The target is holo-[acyl-carrier-protein] synthase from the Terrabacteria group, possibly a single domain of it: MIRAIGVDIADLSRLKKVWQKHPERFLYRHFTPEEIKYCRAKIDPLESIAARFAAKEAFQKCWPENHGWQDVWVEMEGVKPKLKFSAKITKAMQEDNLVAHLSLSHDKDHAIAMVVLEELV

The starting antibody Fv, numbered sequentially along each chain (H: heavy, L: light, target residues unprefixed), is: VH: EVQLVESGGGLVQPGGSLRLSCAASGFTNDDVFTHWVRQAPGKGLEWVAYIFLATGFTYYADSVKGRFTISADTSKNTAYLQMNSLRAEDTAVYYCAREREDDDLSLDLDDYLVYWGQGTLVTVSS VL: DIQMTQSPSSLSASVGDRVTITCRASQSDDDDVAWYQQKPGKAPKLLIYSTSSRPSGVPSRFSGSRSGTDFTLTISSLQPEDFATYYCQQGDLDGFTFGQGTKVEIK

The two are predicted to dock like this:
Amino acid sequence: MIRAIGVDIADLSRLKKVWQKHPERFLYRHFTPEEIKYCRAKIDPLESIAARFAAKEAFQKCWPENHGWQDVWVEMEGVKPKLKFSAKITKAMQEDNLVAHLSLSHDKDHAIAMVVLEELV
Amino acid sequence: EVQLVESGGGLVQPGGSLRLSCAASGFTNDDVFTHWVRQAPGKGLEWVAYIFLATGFTYYADSVKGRFTISADTSKNTAYLQMNSLRAEDTAVYYCAREREDDDLSLDLDDYLVYWGQGTLVTVSS
Amino acid sequence: DIQMTQSPSSLSASVGDRVTITCRASQSDDDDVAWYQQKPGKAPKLLIYSTSSRPSGVPSRFSGSRSGTDFTLTISSLQPEDFATYYCQQGDLDGFTFGQGTKVEIK
Repeated sequence: MIRAIGVDIADLSRLKKVWQKHPERFLYRHFTPEEIKYCRAKIDPLESIAARFAAKEAFQKCWPENHGWQDVWVEMEGVKPKLKFSAKITKAMQEDNLVAHLSLSHDKDHAIAMVVLEELV
Repeated sequence: EVQLVESGGGLVQPGGSLRLSCAASGFTNDDVFTHWVRQAPGKGLEWVAYIFLATGFTYYADSVKGRFTISADTSKNTAYLQMNSLRAEDTAVYYCAREREDDDLSLDLDDYLVYWGQGTLVTVSS
Repeated sequence: DIQMTQSPSSLSASVGDRVTITCRASQSDDDDVAWYQQKPGKAPKLLIYSTSSRPSGVPSRFSGSRSGTDFTLTISSLQPEDFATYYCQQGDLDGFTFGQGTKVEIK
């Protein structure tokens, strides 16, 4: 059963401006060290950064409790992005029998993320 | 109800070392930047360094880079400033300060210091 | 690097006066400014954040505004407890920078 859906569109030019003003602070405030390492290894890091920003915002829209930027992150399983969670959020999801699904897409100007929370029966 | 209390200041000779502590109470999570800001006698405020508690990310002013190390022990709610190779110009009151906790995931880079301790004096003289 | 230049460096005023302090950023950007009040022997206290927002507990006589790279702190009617030094502050790349301060003294 679908419990909730969240979607977010990130503007690459807006994120680029913020990142250029605060090159390290922007990254380490919003992303895990592992996410930063992965994204910096890409030929165009901005696309991967924007997709991860959108993924965190999309999850926030479907999650009822406040949390920080470091509570939710993206890891790659092969070529597929997956959401990962801090112990606090993982515990809450297990108590409600929830799983999260993530889909990402982008073009040169925008990144989009969609998160679906599924309640397992 | 948030409180910051600095300790560890004192008199030290040039080239010496000193470790400052900042004990915190009343905070709810680690998604927060903790800063050190100093003020030389009769002078203005000078930002020194910060640490992002959740990840341990640190950043330093050029004047202290390579000599000072900021760290934290979140299990004790305490941040530290290790000061090495001290110079006369490091003489100051050292304040610990914190930004607000970031718990609503907004893209907000307006950086300001909400909570301040009372400061601890470091004097570097021969 | 962004430099914050405060003017005046000091001023004398009477209780009830309108006081204006200016902080000029060396570069035009979209970053906001914070203002702090510091009394002798005390820690700084946040007065204004995000250029014009006032924290709970700060009197309404304090206000902030912006015109281009000029940021202004205004005290509409100076009170005895307002004699202090005031600092502006902005982000500077990944760090922070403060203005040099403005001392407000009794006339």

All structures here are modeled, and every statement about binding is a prediction drawn from them, not a measurement.

## Variant 1: H:105 and H:109

The changes are L to V at position H:105 and L to F at position H:109, both in CDR-H3. In the parent, here the starting design, H:L105 rests against Q60, H67, G68 and W69, and H:L109 against V18, H22 and R29.

The variant is predicted to bind more weakly and is dropped. H:F109 additionally reaches R25, F26 and H30, but H:V105 trades H67 and G68 for E57, and H:D102 loses its salt bridge to R29. These losses may outweigh what the ring adds.

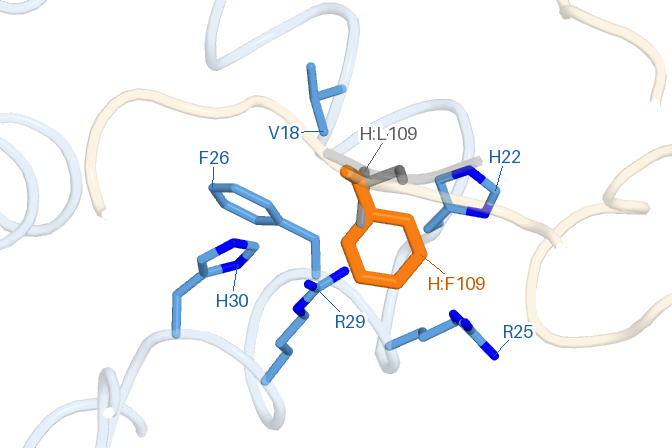
L to F at H:109 beside V18, H22, R25, F26, R29 and H30, with the old side chain gray, the new one orange and target residues blue. Throughout, dashed lines are the polar contacts of just the one model drawn; the text follows the consensus of the predictions, so the two can differ.

## Variant 2: H:50 and H:108

Y to N at position H:50 comes with D to E at position H:108. The old residues only graze R25 and R29, respectively.

This pair underperforms badly in silico, yielding no reliable model of the complex. Such faint contacts do not explain the loss.

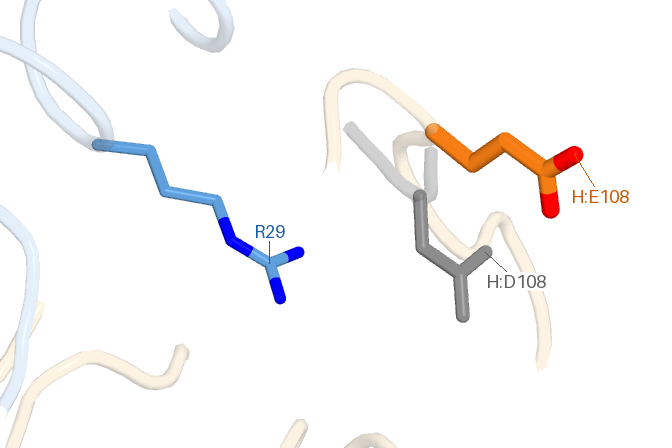
D to E at H:108, next to R29.

## Variant 3: H:52 and H:57

CDR-H2 takes F to L at both positions H:52 and H:57. The first ring lies against R29 and Q70, the second against E24 and Y28.

The result is expected to be a weaker binder. H:L57 keeps its partners, but H:L52 shifts to Y28, H:A54 leaves Q70, and H:D102 loses its hydrogen bond to W69. Leucines may cover this surface less well than flat rings, though neither change is tested alone.

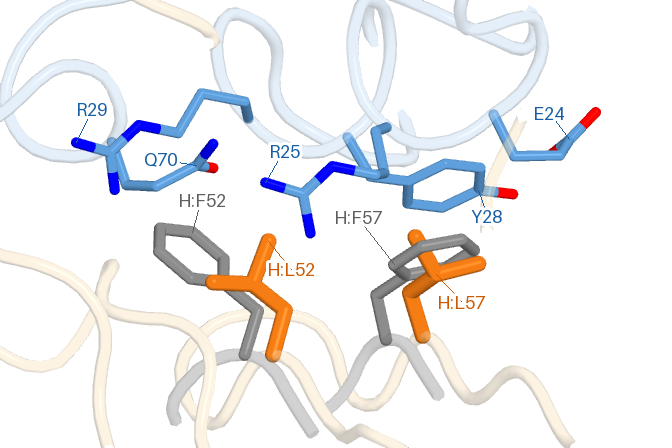
F to L at H:52 and H:57, with E24, R25, Y28, R29 and Q70.

## Variant 4: L:30

D to W at position L:30 replaces a CDR-L1 residue that just brushes K21.

Predicted binding is about the same, and the parent stays. The tryptophan also only skims K21, while L:D29 gains a salt bridge to it. This position probably lies too near the rim for extra bulk to matter.

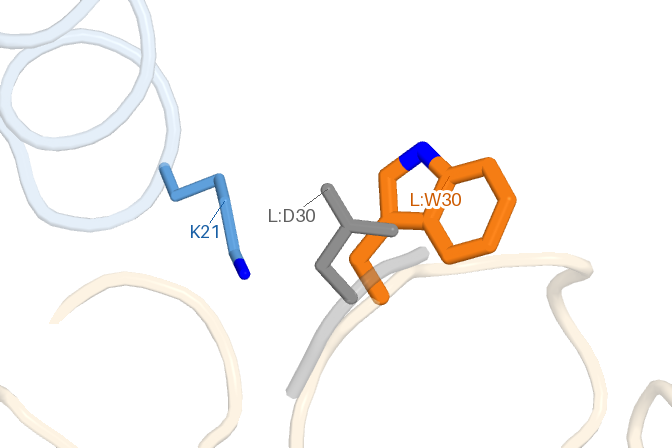
D to W at L:30, near K21.

## Variant 5: H:99 and H:103

This variant combines E to W at position H:99 with D to T at position H:103. H:E99 forms a salt bridge with R25, and H:D103 touches N66.

It is expected to be a far weaker binder, and its placement on the target is uncertain. Replacing an arginine's charge partner with a bulky ring is a plausible cause, although the threonine may contribute.

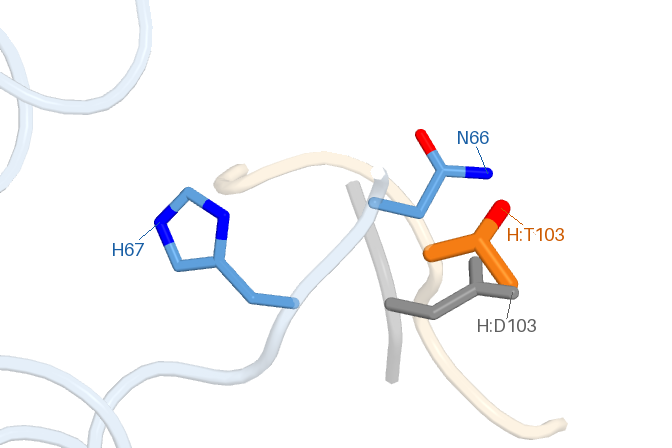
D to T at H:103, with N66 and H67.

## Variant 6: H:109 and H:111

L to F at position H:109 returns, now with D to Y at position H:111. The leucine contacts V18, H22 and R29, and the aspartate forms a salt bridge with R25.

The variant outperforms in silico and becomes the parent. H:F109 settles against V18, F26 and H30, while H:Y111 lies along H22 and R25 and hydrogen-bonds to H22. Nearby, H:D103 gains a backbone hydrogen bond with H67, though H:D102 loses its bond to W69. Aromatic side chains seem to suit this ring-rich patch, but the credit belongs to the pair.

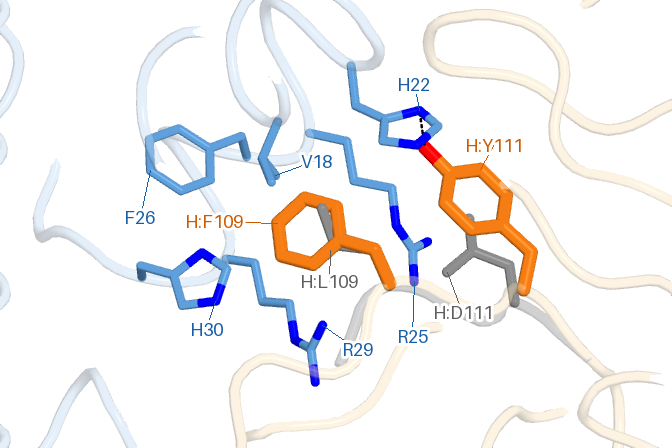
L to F at H:109 and D to Y at H:111, among V18, H22, R25, F26, R29 and H30.

## Variant 7: H:52

F to N at position H:52 removes a ring that now touches Y28, R29 and Q70.

The variant is predicted to bind about as tightly as the parent and is not kept. The asparagine hardly reaches Y28 and R29. Hydrogen bonds elsewhere rearrange, appearing at Q70 and W69 and disappearing at H67 and Q60. The ring appears dispensable, perhaps because neighboring loops adjust.

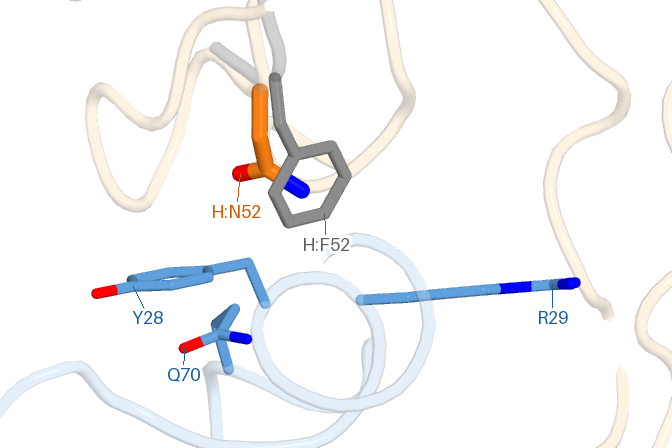
F to N at H:52, with Y28, R29 and Q70.

## Variant 8: H:109 and L:94

F to I at position H:109 accompanies D to S at position L:94. H:F109 contacts V18, F26 and H30. L:D94, in CDR-L3, lies along H22 through R25 and hydrogen-bonds to the backbone of E24 and R25.

Much weaker binding is predicted, with no dependable bound structure. Isoleucine may fill the aromatic patch poorly, serine may be too short to reach the backbone, or both.

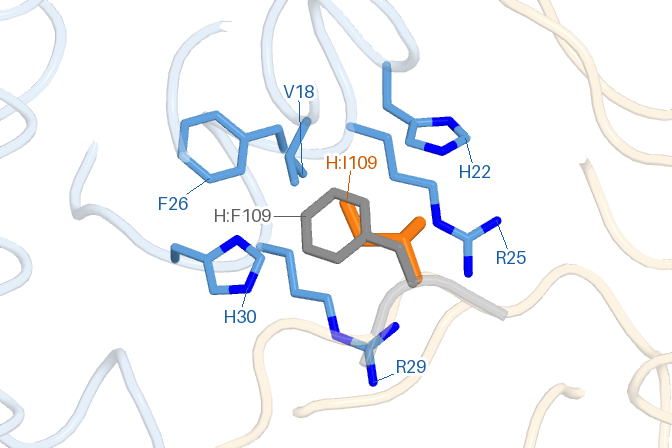
F to I at H:109, amid V18, H22, R25, F26, R29 and H30.

## Variant 9: H:57 and H:107

The changes are F to Y at position H:57, which touches E24 and Y28, and L to M at position H:107, which touches R14 and F53.

In silico the variant is level with the parent, which stays. H:Y57 keeps the same partners, H:M107 retains only F53, and H:D102 regains its bond to W69. Both replacements probably preserve enough of the original size and character.

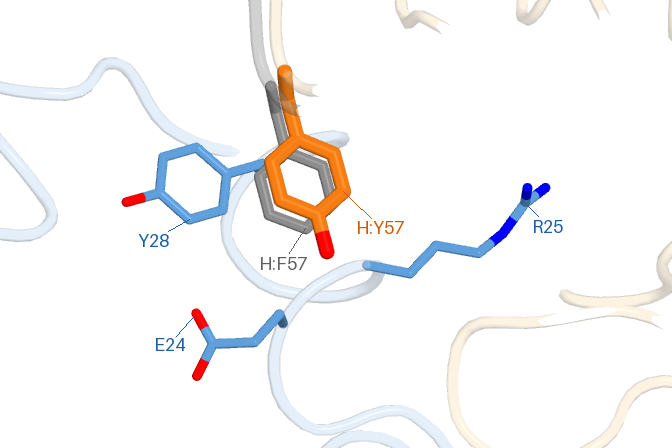
F to Y at H:57, beside E24, R25 and Y28.

## Variant 10: H:111 and L:93

Y to D at position H:111 is paired with L to G at position L:93. The tyrosine contacts H22 and R25, and both it and the L:L93 backbone hydrogen-bond to H22.

Expected binding is essentially unchanged, so neither change is adopted. H:D111 restores the salt bridge to R25, a seemingly fair exchange for the ring's contacts. L:G93 keeps the backbone bond, which needs no side chain.

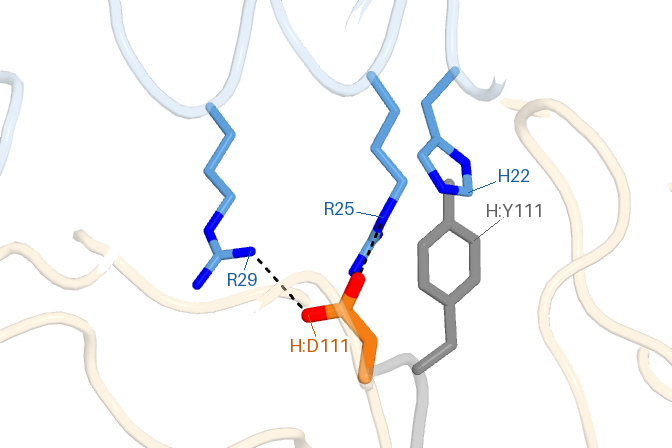
Y to D at H:111, with H22, R25 and R29.

## Variant 11: H:55

T to N at position H:55 alters a CDR-H2 residue resting on P33 and Q70.

This variant is predicted to bind more tightly and becomes the parent. The asparagine keeps P33, gives up Q70 and hydrogen-bonds to the backbone of Y28, while H:F57 gains contact with R25. This single change earns the credit, probably because its amide reaches a backbone group that threonine cannot.

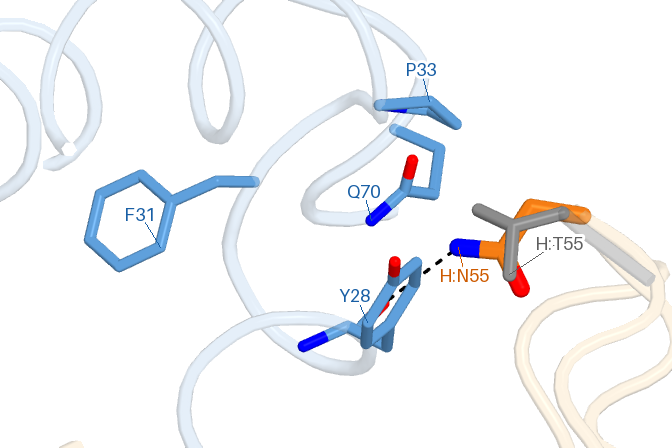
T to N at H:55, near Y28, F31, P33 and Q70.

## Variant 12: H:31 and H:104

D to H at position H:31 comes with D to R at position H:104. H:D31, in CDR-H1, hydrogen-bonds to the backbone of G68 and W69 and sits near the likewise negative D71. H:D104 makes a backbone hydrogen bond to Q60.

The variant is expected to be a stronger binder, and both changes carry forward. H:H31 contacts G68, Q70 and D71, hydrogen-bonding to the last. H:R104 pairs backbone to backbone with H67, and H:D102 bonds to the W69 backbone. Relieving repulsion at D71 is a likely contributor, though it cannot be separated from the CDR-H3 change.

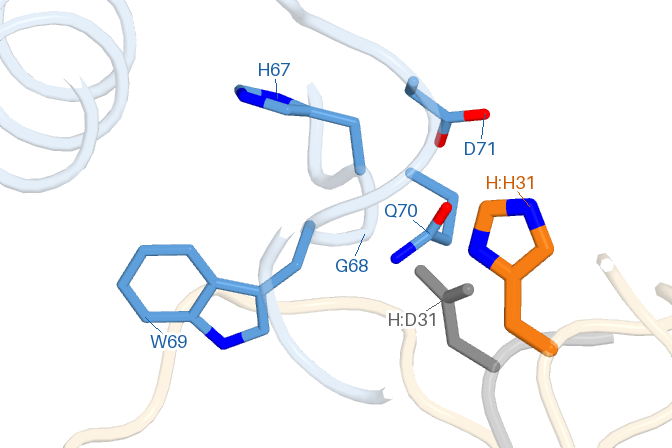
D to H at H:31, alongside H67, G68, W69, Q70 and D71.

## Variant 13: H:52 and H:106

Here F to E at position H:52 joins S to T at position H:106. The ring meets Y28, R29 and Q70, whereas the serine scarcely reaches W69.

The pair underperforms severely in silico and gives no trustworthy complex. Since asparagine is tolerated at H:52, ring loss alone is an unlikely explanation. A partly buried charge there, or a branched residue straining CDR-H3, could be responsible.

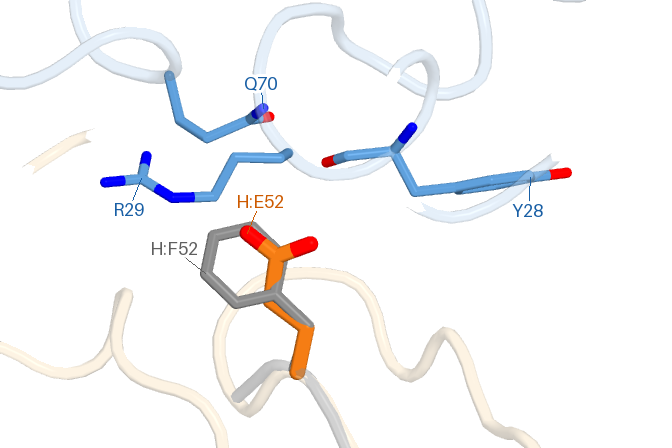
F to E at H:52, with the variant overlaid on the parent's pose beside Y28, R29 and Q70.

## Variant 14: H:33

F to H at position H:33 changes the CDR-H1 ring that lies against R25 and R29.

The variant is predicted to bind far more weakly and cannot be placed with confidence. Histidine is smaller and more polar, so these arginines probably favor a broad, nonpolar aromatic face.

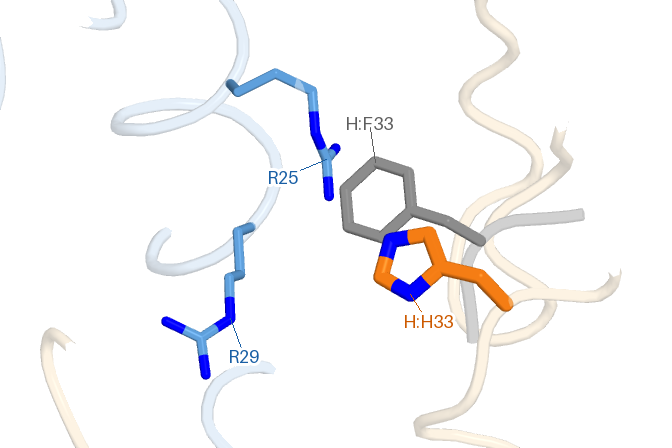
F to H at H:33, with R25 and R29.

## Variant 15: L:31 and L:94

The light chain takes D to G at position L:31 and D to E at position L:94. L:D31 forms a salt bridge with K21 in this parent, and L:D94 holds the stretch from H22 to R25.

A weaker binder is expected. Glycine loses the salt bridge. L:E94 keeps the backbone hydrogen bonds but no longer nestles against R25, and H:Y111 loses its bond to that arginine. Either the missing charge or the longer acid could account for the decline.

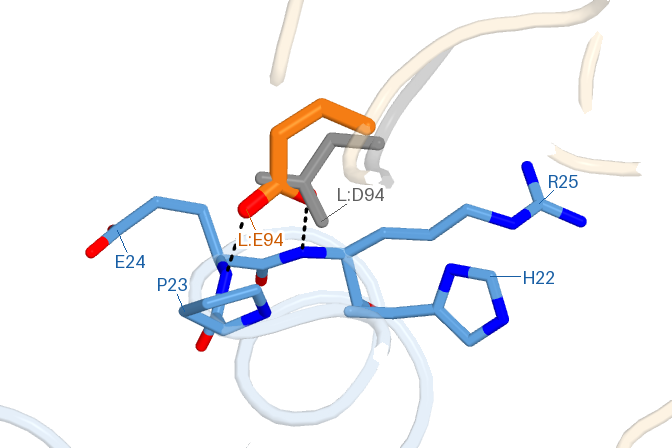
D to E at L:94, beside H22, P23, E24 and R25.

## Variant 16: H:111 and L:31

Y to Q at position H:111 is combined with D to E at position L:31. The tyrosine hydrogen-bonds to H22 and R25, and the aspartate pairs with K21.

The variant roughly matches the parent in silico and is set aside. H:Q111 merely leans on R25, while L:E31 keeps the salt bridge and adds a hydrogen bond to H22, possibly offsetting the tyrosine's loss.

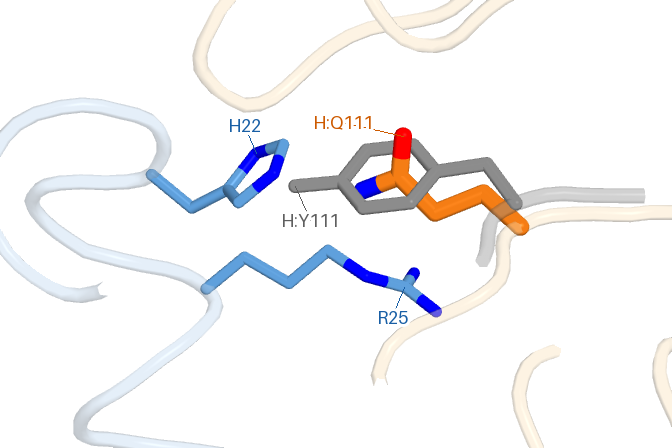
Y to Q at H:111, near H22 and R25.

## Variant 17: H:52 and L:94

F to L at position H:52 accompanies D to G at position L:94. The ring touches Y28, R29 and Q70, and the aspartate bonds to the backbone of E24 and R25.

This variant is predicted to bind much more weakly. Both new residues make only glancing contact, and CDR-H3 loses its backbone bonds to H67. Given the tolerance for asparagine at H:52, the glycine is the likelier cause, although leucine at H:52 also appears in the weaker variant 3.

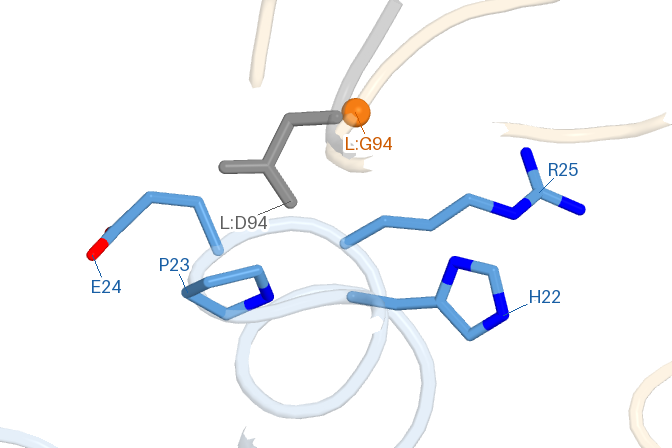
D to G at L:94, with H22, P23, E24 and R25.

## The resulting design

Variant 12 is the best overall and is expected to be a far stronger binder than the start. It carries D to H at H:31, T to N at H:55, D to R at H:104, L to F at H:109 and D to Y at H:111.

Its sequence is: VH: EVQLVESGGGLVQPGGSLRLSCAASGFTNDHVFTHWVRQAPGKGLEWVAYIFLANGFTYYADSVKGRFTISADTSKNTAYLQMNSLRAEDTAVYYCAREREDDRLSLDFDYYLVYWGQGTLVTVSS VL: DIQMTQSPSSLSASVGDRVTITCRASQSDDDDVAWYQQKPGKAPKLLIYSTSSRPSGVPSRFSGSRSGTDFTLTISSLQPEDFATYYCQQGDLDGFTFGQGTKVEIK

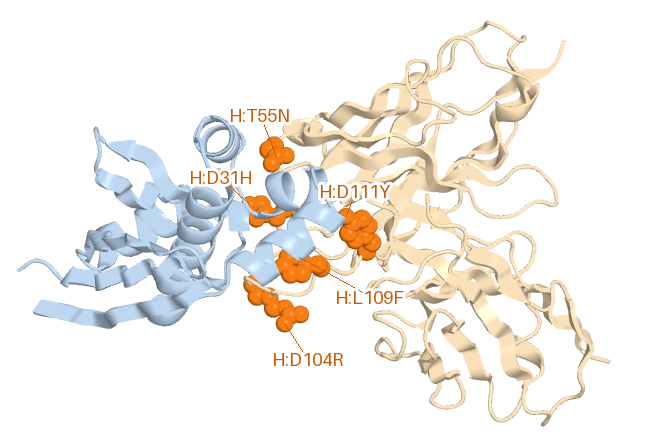
The whole final complex, with the target pale blue, the binder pale orange and side chains that differ from the start as orange spheres.

## What the predictions favor

The predictions favor a binder that surrounds R25 and R29 with rings and well-placed acids. Phenylalanine at H:33 has the clearest support, since changing it alone to histidine is very costly. Glutamate at H:99 pairs with R25, and aspartate at L:94 grips the adjacent backbone. Every variant replacing either acid underperforms in silico, though always alongside a second change.

The modeled gains come with asparagine at H:55 reaching the Y28 backbone, with phenylalanine at H:109 plus tyrosine at H:111 covering the patch around V18, H22 and F26, and with histidine at H:31 plus arginine at H:104 along H67 to D71. Only the asparagine's benefit is isolated. The favored design also keeps leucine at H:105 against Q60 and W69, a ring at H:57 against Y28, and an acid at L:31 facing K21.

There is room for variation at L:30, L:93, H:107 and H:111, and H:52 accepts asparagine. The predictions argue against a polar ring at H:33 and, less certainly because the changes come in pairs, against bulk at H:99, leucine or glutamate at H:52, valine at H:105, isoleucine at H:109 and replacing L:D94. Even positions with little target contact deserve care, as the joint change at H:50 and H:108 shows.